Client: A tyrosine sits on a strand of my target, a chitinase from Gammaproteobacteria, and a minibinder is modelled lying alongside it.

The target sequence is: MLKLNALQLAISVGIAAASGAAYADSSKMVNPEAGVVVGYWHNWCDGAGYKGGNAPCVTLEEVDPMYNVVNVSFMKVFDVAEGRIPTFRLDPAIGLSEQQFIDQIGELNKQGRSVLIALGGADAHVELKAGDERAFADEIIRVTDRYGFDGLDIDLEQAAVTAADNQTVIPAALRMVKDHYQAQGKNFLT

The starting binder is: MIEITIDGRTYVIDLDKQSSSNFGRVKIKIRPGSKVRVVRVDDDGNRVPVKYDERDGFVHVSLA

The two are predicted to dock like this:
């Protein structure tokens, strides 16, 4: 039963980031009185800069300290021919090795800042189906453990938000992920 | 430059700094009833209102 926690989970993501998550993850916030300021860090580099609608090359260490939560953009389906389970791939154009990226996430954490992987974006191609729950949860866990992400933020665009199975599969997978980390004494932010 | 004012507190995003301009979007936590104003200050000093969305307890601002 029950309670349909899928919608509550999505709502709790915003509320937990402001209030409940602060207790469980207080070491990951720079200053609770500064508010929650979330920036979407682009895992790509096209050199044109913001005024042309493109992202410059910026590493995680260069992210302005005003942003106490950094959403790594994005976890997505890179090629639908390879399957429908979203994943994350560090773009080599950023110029960081995987170990450098991992170290920079750790450095942000030492400053009390949280680094989340963001599911979505304009080209996410997220169309999960009933039965994908475990496979998606396992992939979230794999990339979280690999890079040291602190959680996942949902940033799906309208078509993917309304895809029928996404609305059940995604909350179910996130429950599995949160249960996995809770068993380790860790709070996975959503 | 974009200025986001929430309940009298102003956040300034300098679009000419690379660290600020790598973000195509920002969201900032608000409360129900928060007073929000978002403007872009252009190179001539003109203040132009910027479109924003309030949803899920955040104000969402596109920087692109």
């Amino acid at each position: 039963m029950l309670k349909l926690n899928a919608l509550q989970l999505a709502i709790s993501v915003g509320i937990a980031a402001a209030s409940g998550a602060a207790y469980a993850d207080s070491s990951k916030m720079v200053n609770p009185e500064a508010g929650v300021v979330v920036g979407y860090w682009h895992n790509w580099c096209d050199g044109a800069g913001y005024k042309g609608g493109n992202a410059p090359c910026v590493t995680l260490e260069e992210v302005d300290p005003m942003y106490n939560v950094v959403n790594v953009s994005f976890m997505k389906v890179f090629d639908v021919a390879e399957g429908r389970i979203p994943t994350f791939r560090l773009d080599p154009a950023i110029g960081l090795s995987e170990q450098q990226f991992i170290d920079q996430i750790g450095e942000l954490n030492k400053q009390g800042r949280s680094v989340l992987i963001a599911l979505g974006g304009a080209d996410a191609h997220v169309e999960l189906k009933a039965g994908d729950e475990r496979a998606f949860a396992d992939e979230i866990i794999r990339v979280t453990d690999r890079y040291g992400f602190d959680g996942l933020d949902i940033d799906l665009e309208q078509a993917a938000v309304t895809a029928a199975d996404n609305q059940t599969v995604i909350p179910a997978a996130l429950r599995m992920v949160k249960d996995h980390y809770q068993a380790q004494g860790k709070n996975f932010l959503t | 430059m974009i200025e986001i004012t929430i309940d009298g507190r102003t956040y300034v995003i300098d679009l000419d700094k690379q660290s600020s301009s790598n973000f195509g979007r920002v969201k900032i936590k608000i409360r129900p009833g928060s007073k929000v104003r978002v403007v872009r200050v252009d190179d001539d000093g003109n203040r132009v209102p910027v479109k924003y969305d309030e949803r899920d307890g955040f104000v969402h601002v596109s920087l692109a």

Consultant: That is the target's Tyr40. The binder's third strand pairs with the backbone from Val36 to Tyr40, while the preceding binder loop reaches toward the target's Val58 and Tyr67. All structures and binding changes here are computed, not measured. Each mutant is compared with the working design, the best so far.

Client: What affinity change is expected for L63K in the binder?

Consultant: None to speak of. The binder's Leu63 packs against the target's Tyr50 and hydrogen-bonds to it through the backbone. Lysine gives up both and only grazes the target's Asn54, so this contact seems dispensable. The working design stays as it is.

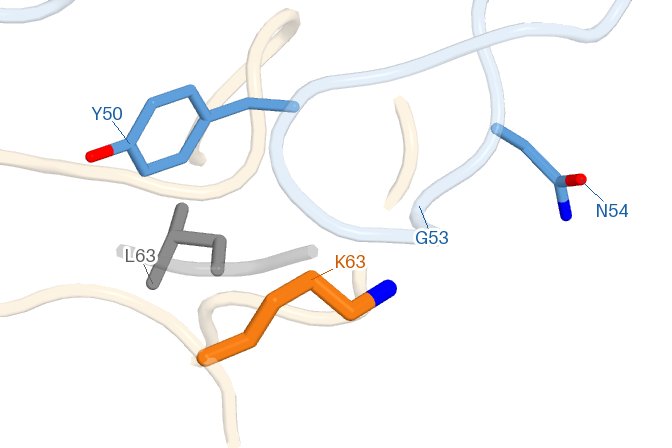
L63K near the target's Tyr50, Gly53 and Asn54, with the old side chain gray, the new one orange and target residues blue. The close-ups each come from a single predicted structure, whose polar contacts are dashed; the text counts only contacts that most of the models share.

Client: In what direction, if any, would S21F with F58A move binding?

Consultant: Downward, by prediction. Serine 21 hardly reaches the target, whereas phenylalanine there rests against its Val58, Val63 and Tyr67. But alanine loses the light touch of the binder's Phe58 on the target's Val36 and Val38, and the binder's Asn22 leaves the target's Pro56. Either edit could be responsible.

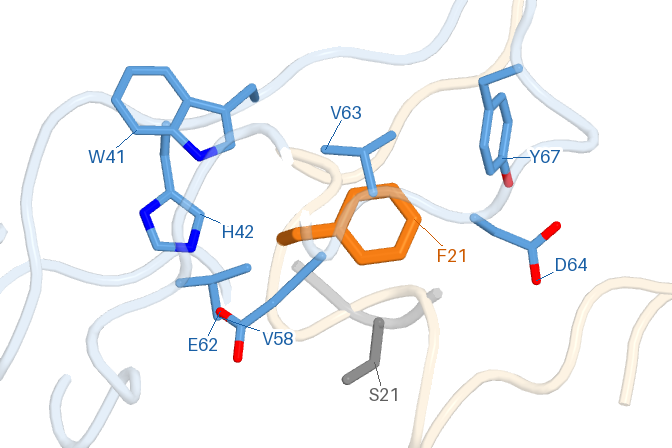
S21F near the target's Val58, Val63 and Tyr67, with the old binder laid onto the new pose.

Client: How does the mutant with D16A and F58Q fare against the working design?

Consultant: It is predicted to fare far worse, with no reliable placement on the target. Alanine cannot keep the salt bridge from the binder's Asp16 to the target's Lys51, and glutamine puts a polar group where an aromatic ring lay near two target valines. Their effects cannot be separated.

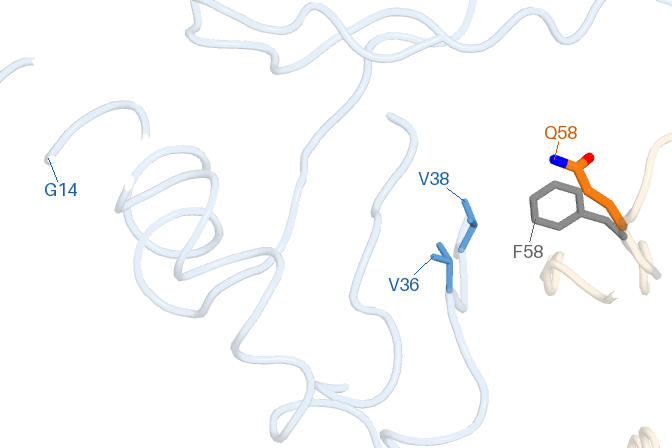
F58Q beside the target's Gly14, Val36 and Val38.

Client: How do Q18L and S19Y together change binding?

Consultant: They erode predicted binding. The binder's Gln18 rests on the target's Pro56, but leucine finds no lasting contact, and the binder's Asn22 also loses that proline. Tyrosine, replacing a serine that only skims the surface, packs against the target's Val58 and Glu62, apparently without making up the difference.

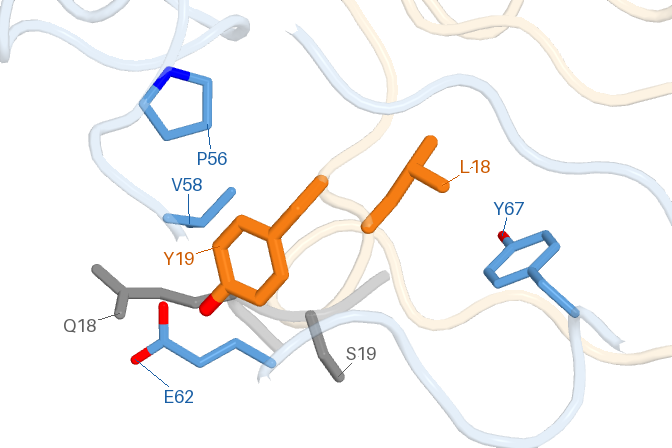
S19Y and Q18L near the target's Pro56, Val58, Glu62 and Tyr67, with the old binder laid onto the new pose.

Client: Up, down or flat for K27W?

Consultant: Sharply down in the model, and the binding pose becomes uncertain. The binder's Lys27 pairs its backbone with the target's Val38, lays its side chain along Val38 and Tyr40, and forms a salt bridge with Asp153. Tryptophan has no charge to offer and is probably too bulky for that space.

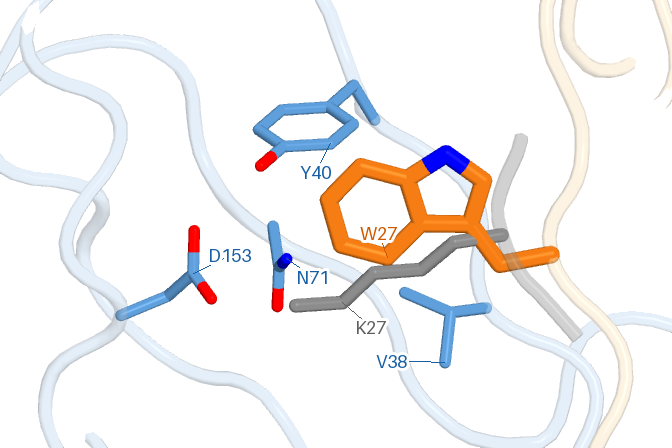
K27W among the target's Val38, Tyr40, Asn71 and Asp153.

Client: What is the expected change if Y11I accompanies K27W?

Consultant: A large decrease, again without a trustworthy pose. Isoleucine replaces the binder ring that packs against the target's Val37. Since K27W does comparable damage alone, we learn only that Y11I does not rescue it.

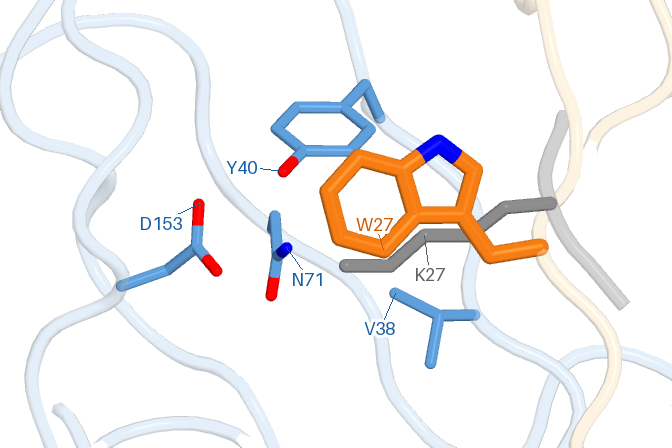
K27W in the double mutant, with the target's Val38, Tyr40, Asn71 and Asp153.

Client: Which way would F58I alone move binding?

Consultant: Steeply downward, the model predicts, and it cannot place the binder confidently. The binder's Phe58 only brushes the target's Val36 and Val38, so direct contacts don't explain this. The ring may support the binder's own fold, in a way that a branched side chain cannot.

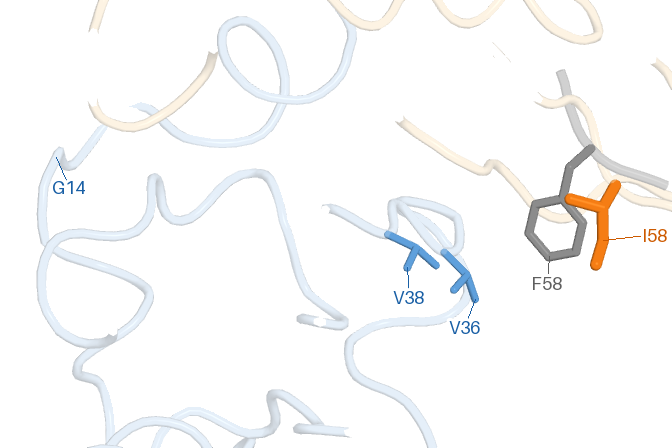
F58I next to the target's Gly14, Val36 and Val38.

Client: How does K29R with F58L fare?

Consultant: Far worse, by prediction. Arginine keeps the backbone pairing and packing that the binder's Lys29 has with the target's Val36, while leucine at 58 makes no stable contact. Suspicion falls on F58L, since every mutant replacing that phenylalanine has lost ground, but this pair does not isolate it.

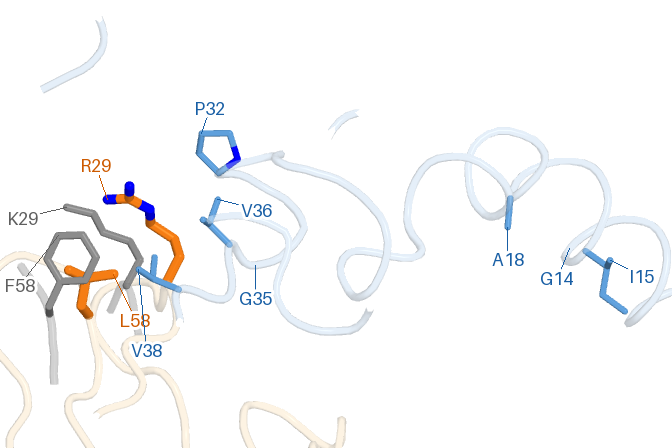
K29R and F58L near the target's Gly35, Val36 and Val38.

Client: What does I28S do to binding?

Consultant: It severely erodes modelled binding and leaves the pose in doubt. The binder's Ile28 sits in the pairing strand, against the target's Val37. Small, polar serine would cover that hydrophobic surface poorly, and it is also less inclined to form a strand.

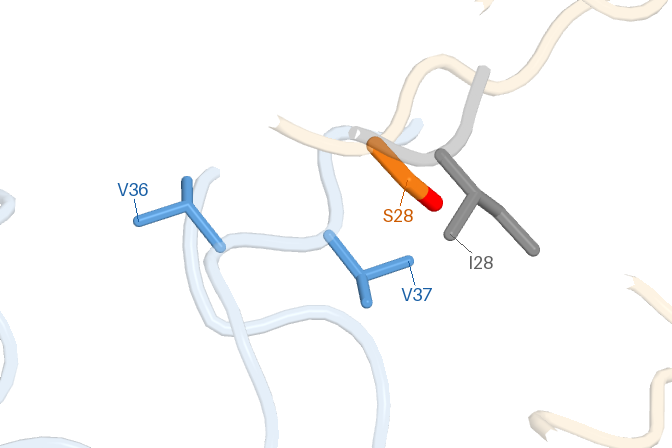
I28S opposite the target's Val36 and Val37.

Client: Is K29H up, down or flat?

Consultant: Flat, as computed. Like lysine, histidine packs against the target's Val36 and keeps the backbone hydrogen bonding, which suggests that lysine's charge matters little here. The working design is still the starting sequence.

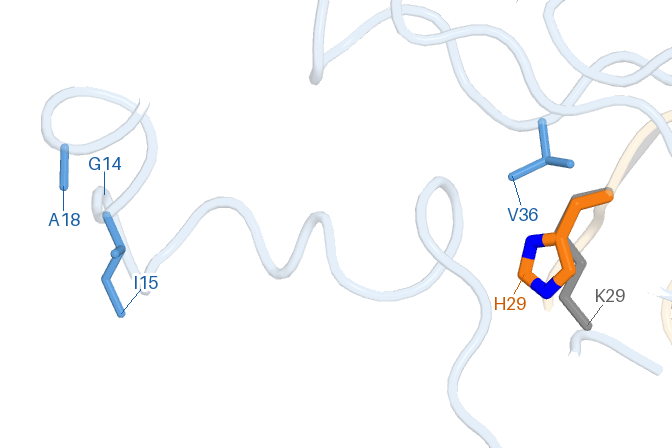
K29H near the target's Gly14, Ile15, Ala18 and Val36.

Client: What affinity change should I expect from S20H?

Consultant: A predicted increase. The binder's Ser20 only just reaches the target's Asp64 and Tyr67. Histidine hydrogen-bonds to both and packs against them and Met66, so a ring with polar nitrogens appears to suit this mixed surface. Nearby, the binder's Gln18 gains a hydrogen bond to the target's Cys57 backbone and contact with Val58, while the binder's Ser19 settles against Asp64. S20H enters the working design.

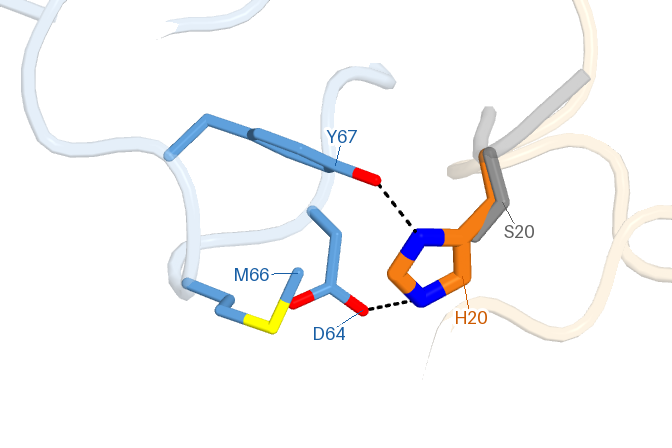
S20H with the target's Asp64, Met66 and Tyr67.

Client: In what direction would R25I take binding?

Consultant: Downward, according to the model. Isoleucine preserves the backbone pairing and packing with the target's Tyr40, but loses the salt bridge from the binder's Arg25 to the target's Asp155. That missing charge pair is the likely cost.

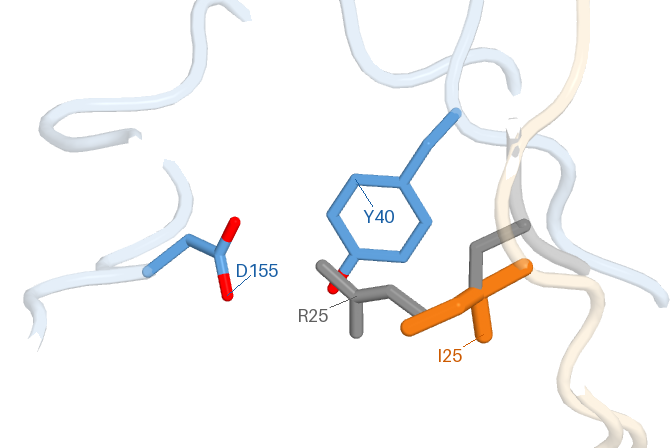
R25I beside the target's Tyr40 and Asp155.

Client: How does the mutant carrying S19N and V26L compare?

Consultant: It is expected to fare worse. Asparagine keeps the backbone pairing of the binder's Ser19 with the target's Asp64, but drops its further hydrogen bond and packing there. The binder's His20 loses its bond to Asp64 too, and Gln18 lets go of the target's Cys57 and Val58. Leucine, like valine, touches the target's Tyr67. The losses cluster around position 19, though V26L may contribute.

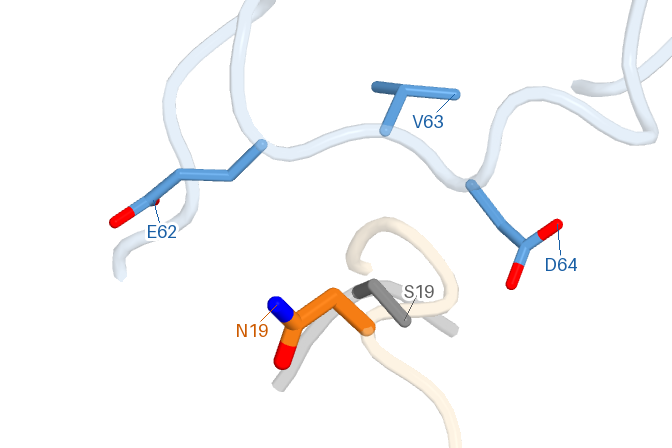
S19N alongside the target's Glu62, Val63 and Asp64.

Client: How do V26I and A64P change binding?

Consultant: They leave predicted binding about as it is. Isoleucine keeps valine's contact with the target's Tyr67 and adds Gly39, while proline at the binder's end loses a faint touch on the target's Tyr50. The binder's Asp16 also regains its salt bridge with the target's Lys51. With no net benefit, neither edit is kept.

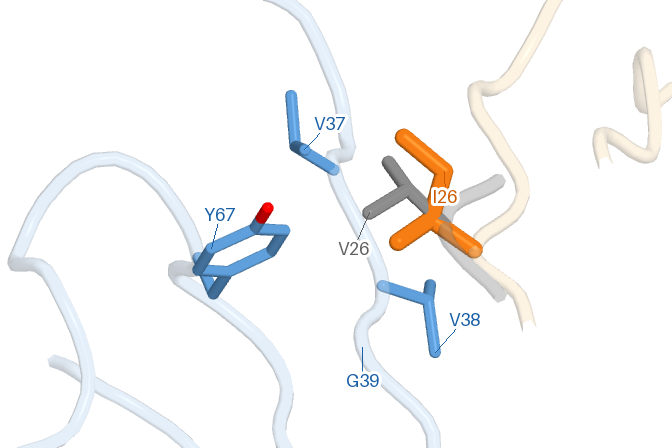
V26I near the target's Val37, Val38, Gly39 and Tyr67.

Client: Up, down or flat for L15K with Q18R?

Consultant: Up, in the prediction. Arginine retains the hold of the binder's Gln18 on the target's Cys57 backbone and Val58, and adds packing and a salt bridge with Glu62. The binder's Leu15 has no persistent contact in the working design, and lysine merely grazes the target's Tyr50. The new charge pair is the plausible cause, though neither edit is tested alone. Both are carried forward.

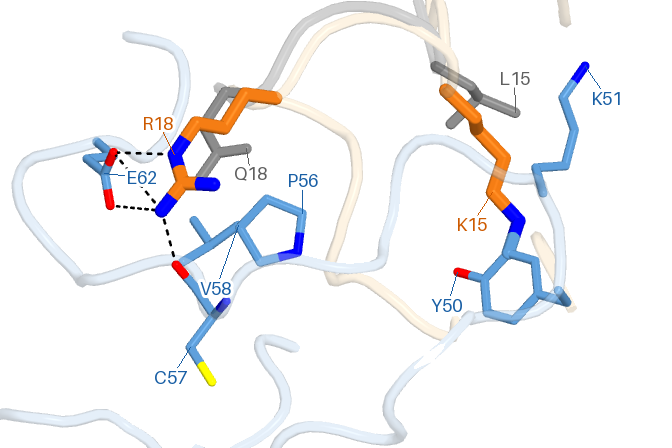
Q18R and L15K near the target's Tyr50, Cys57, Val58 and Glu62.

Client: What is the expected affinity change for F23I?

Consultant: An increase, so it joins the working design. Isoleucine touches the same target residues as phenylalanine: Gly39, Tyr40, Trp41, Val63 and Tyr67. The binder's Gly24 loses a hydrogen bond to the target's His42, and its Arg25 and Lys27 lose hydrogen bonds to Tyr40, although the strand pairing survives. The contacts don't explain the gain; perhaps the smaller side chain fits more comfortably.

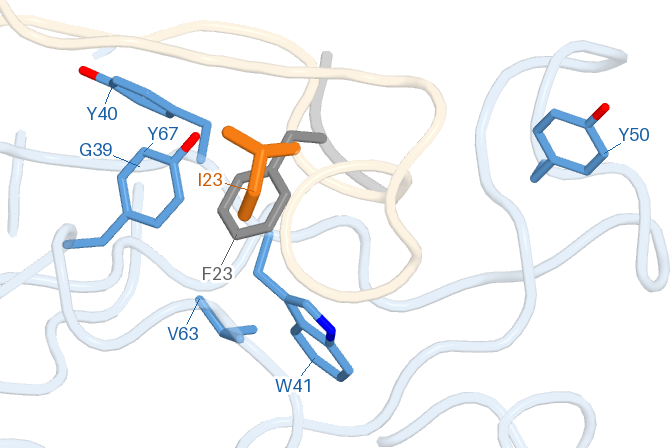
F23I among the target's Gly39, Tyr40, Trp41, Val63 and Tyr67.

Client: Which design comes out best overall?

Consultant: The one combining L15K, Q18R, S20H and F23I. It is predicted to bind far better than the start, and its interface is modelled with confidence.

Its sequence is: MIEITIDGRTYVIDKDKRSHSNIGRVKIKIRPGSKVRVVRVDDDGNRVPVKYDERDGFVHVSLA

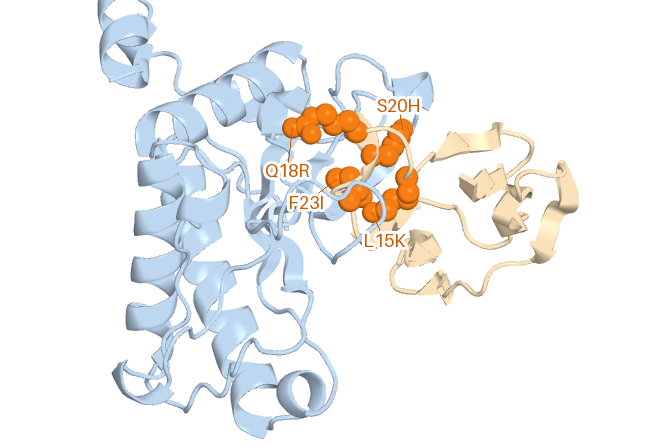
The final complex, with the target pale blue, the binder pale orange and side chains that differ from the start as orange spheres.

Client: So what does this target want from a binder?

Consultant: The predictions favor a strand that pairs with the target's Val36, Val38 and Tyr40. Along it, the binder does best with long, positive side chains at 25 and 27, reaching the target's Asp155 and Asp153, and a hydrophobic one at 28 against Val37. Position 29 accepts lysine or histidine.

In the binder's loop, they favor isoleucine over phenylalanine at 23, histidine at 20 bonding to the target's Asp64 and Tyr67, and probably arginine at 18 for Glu62, with a small serine kept at 19. The binder's tail contact with the target's Tyr50 appears optional.

They argue against trading the charges at 25 or 27 for hydrophobic side chains, putting serine at 28, or replacing the binder's Phe58, however little of the target it touches.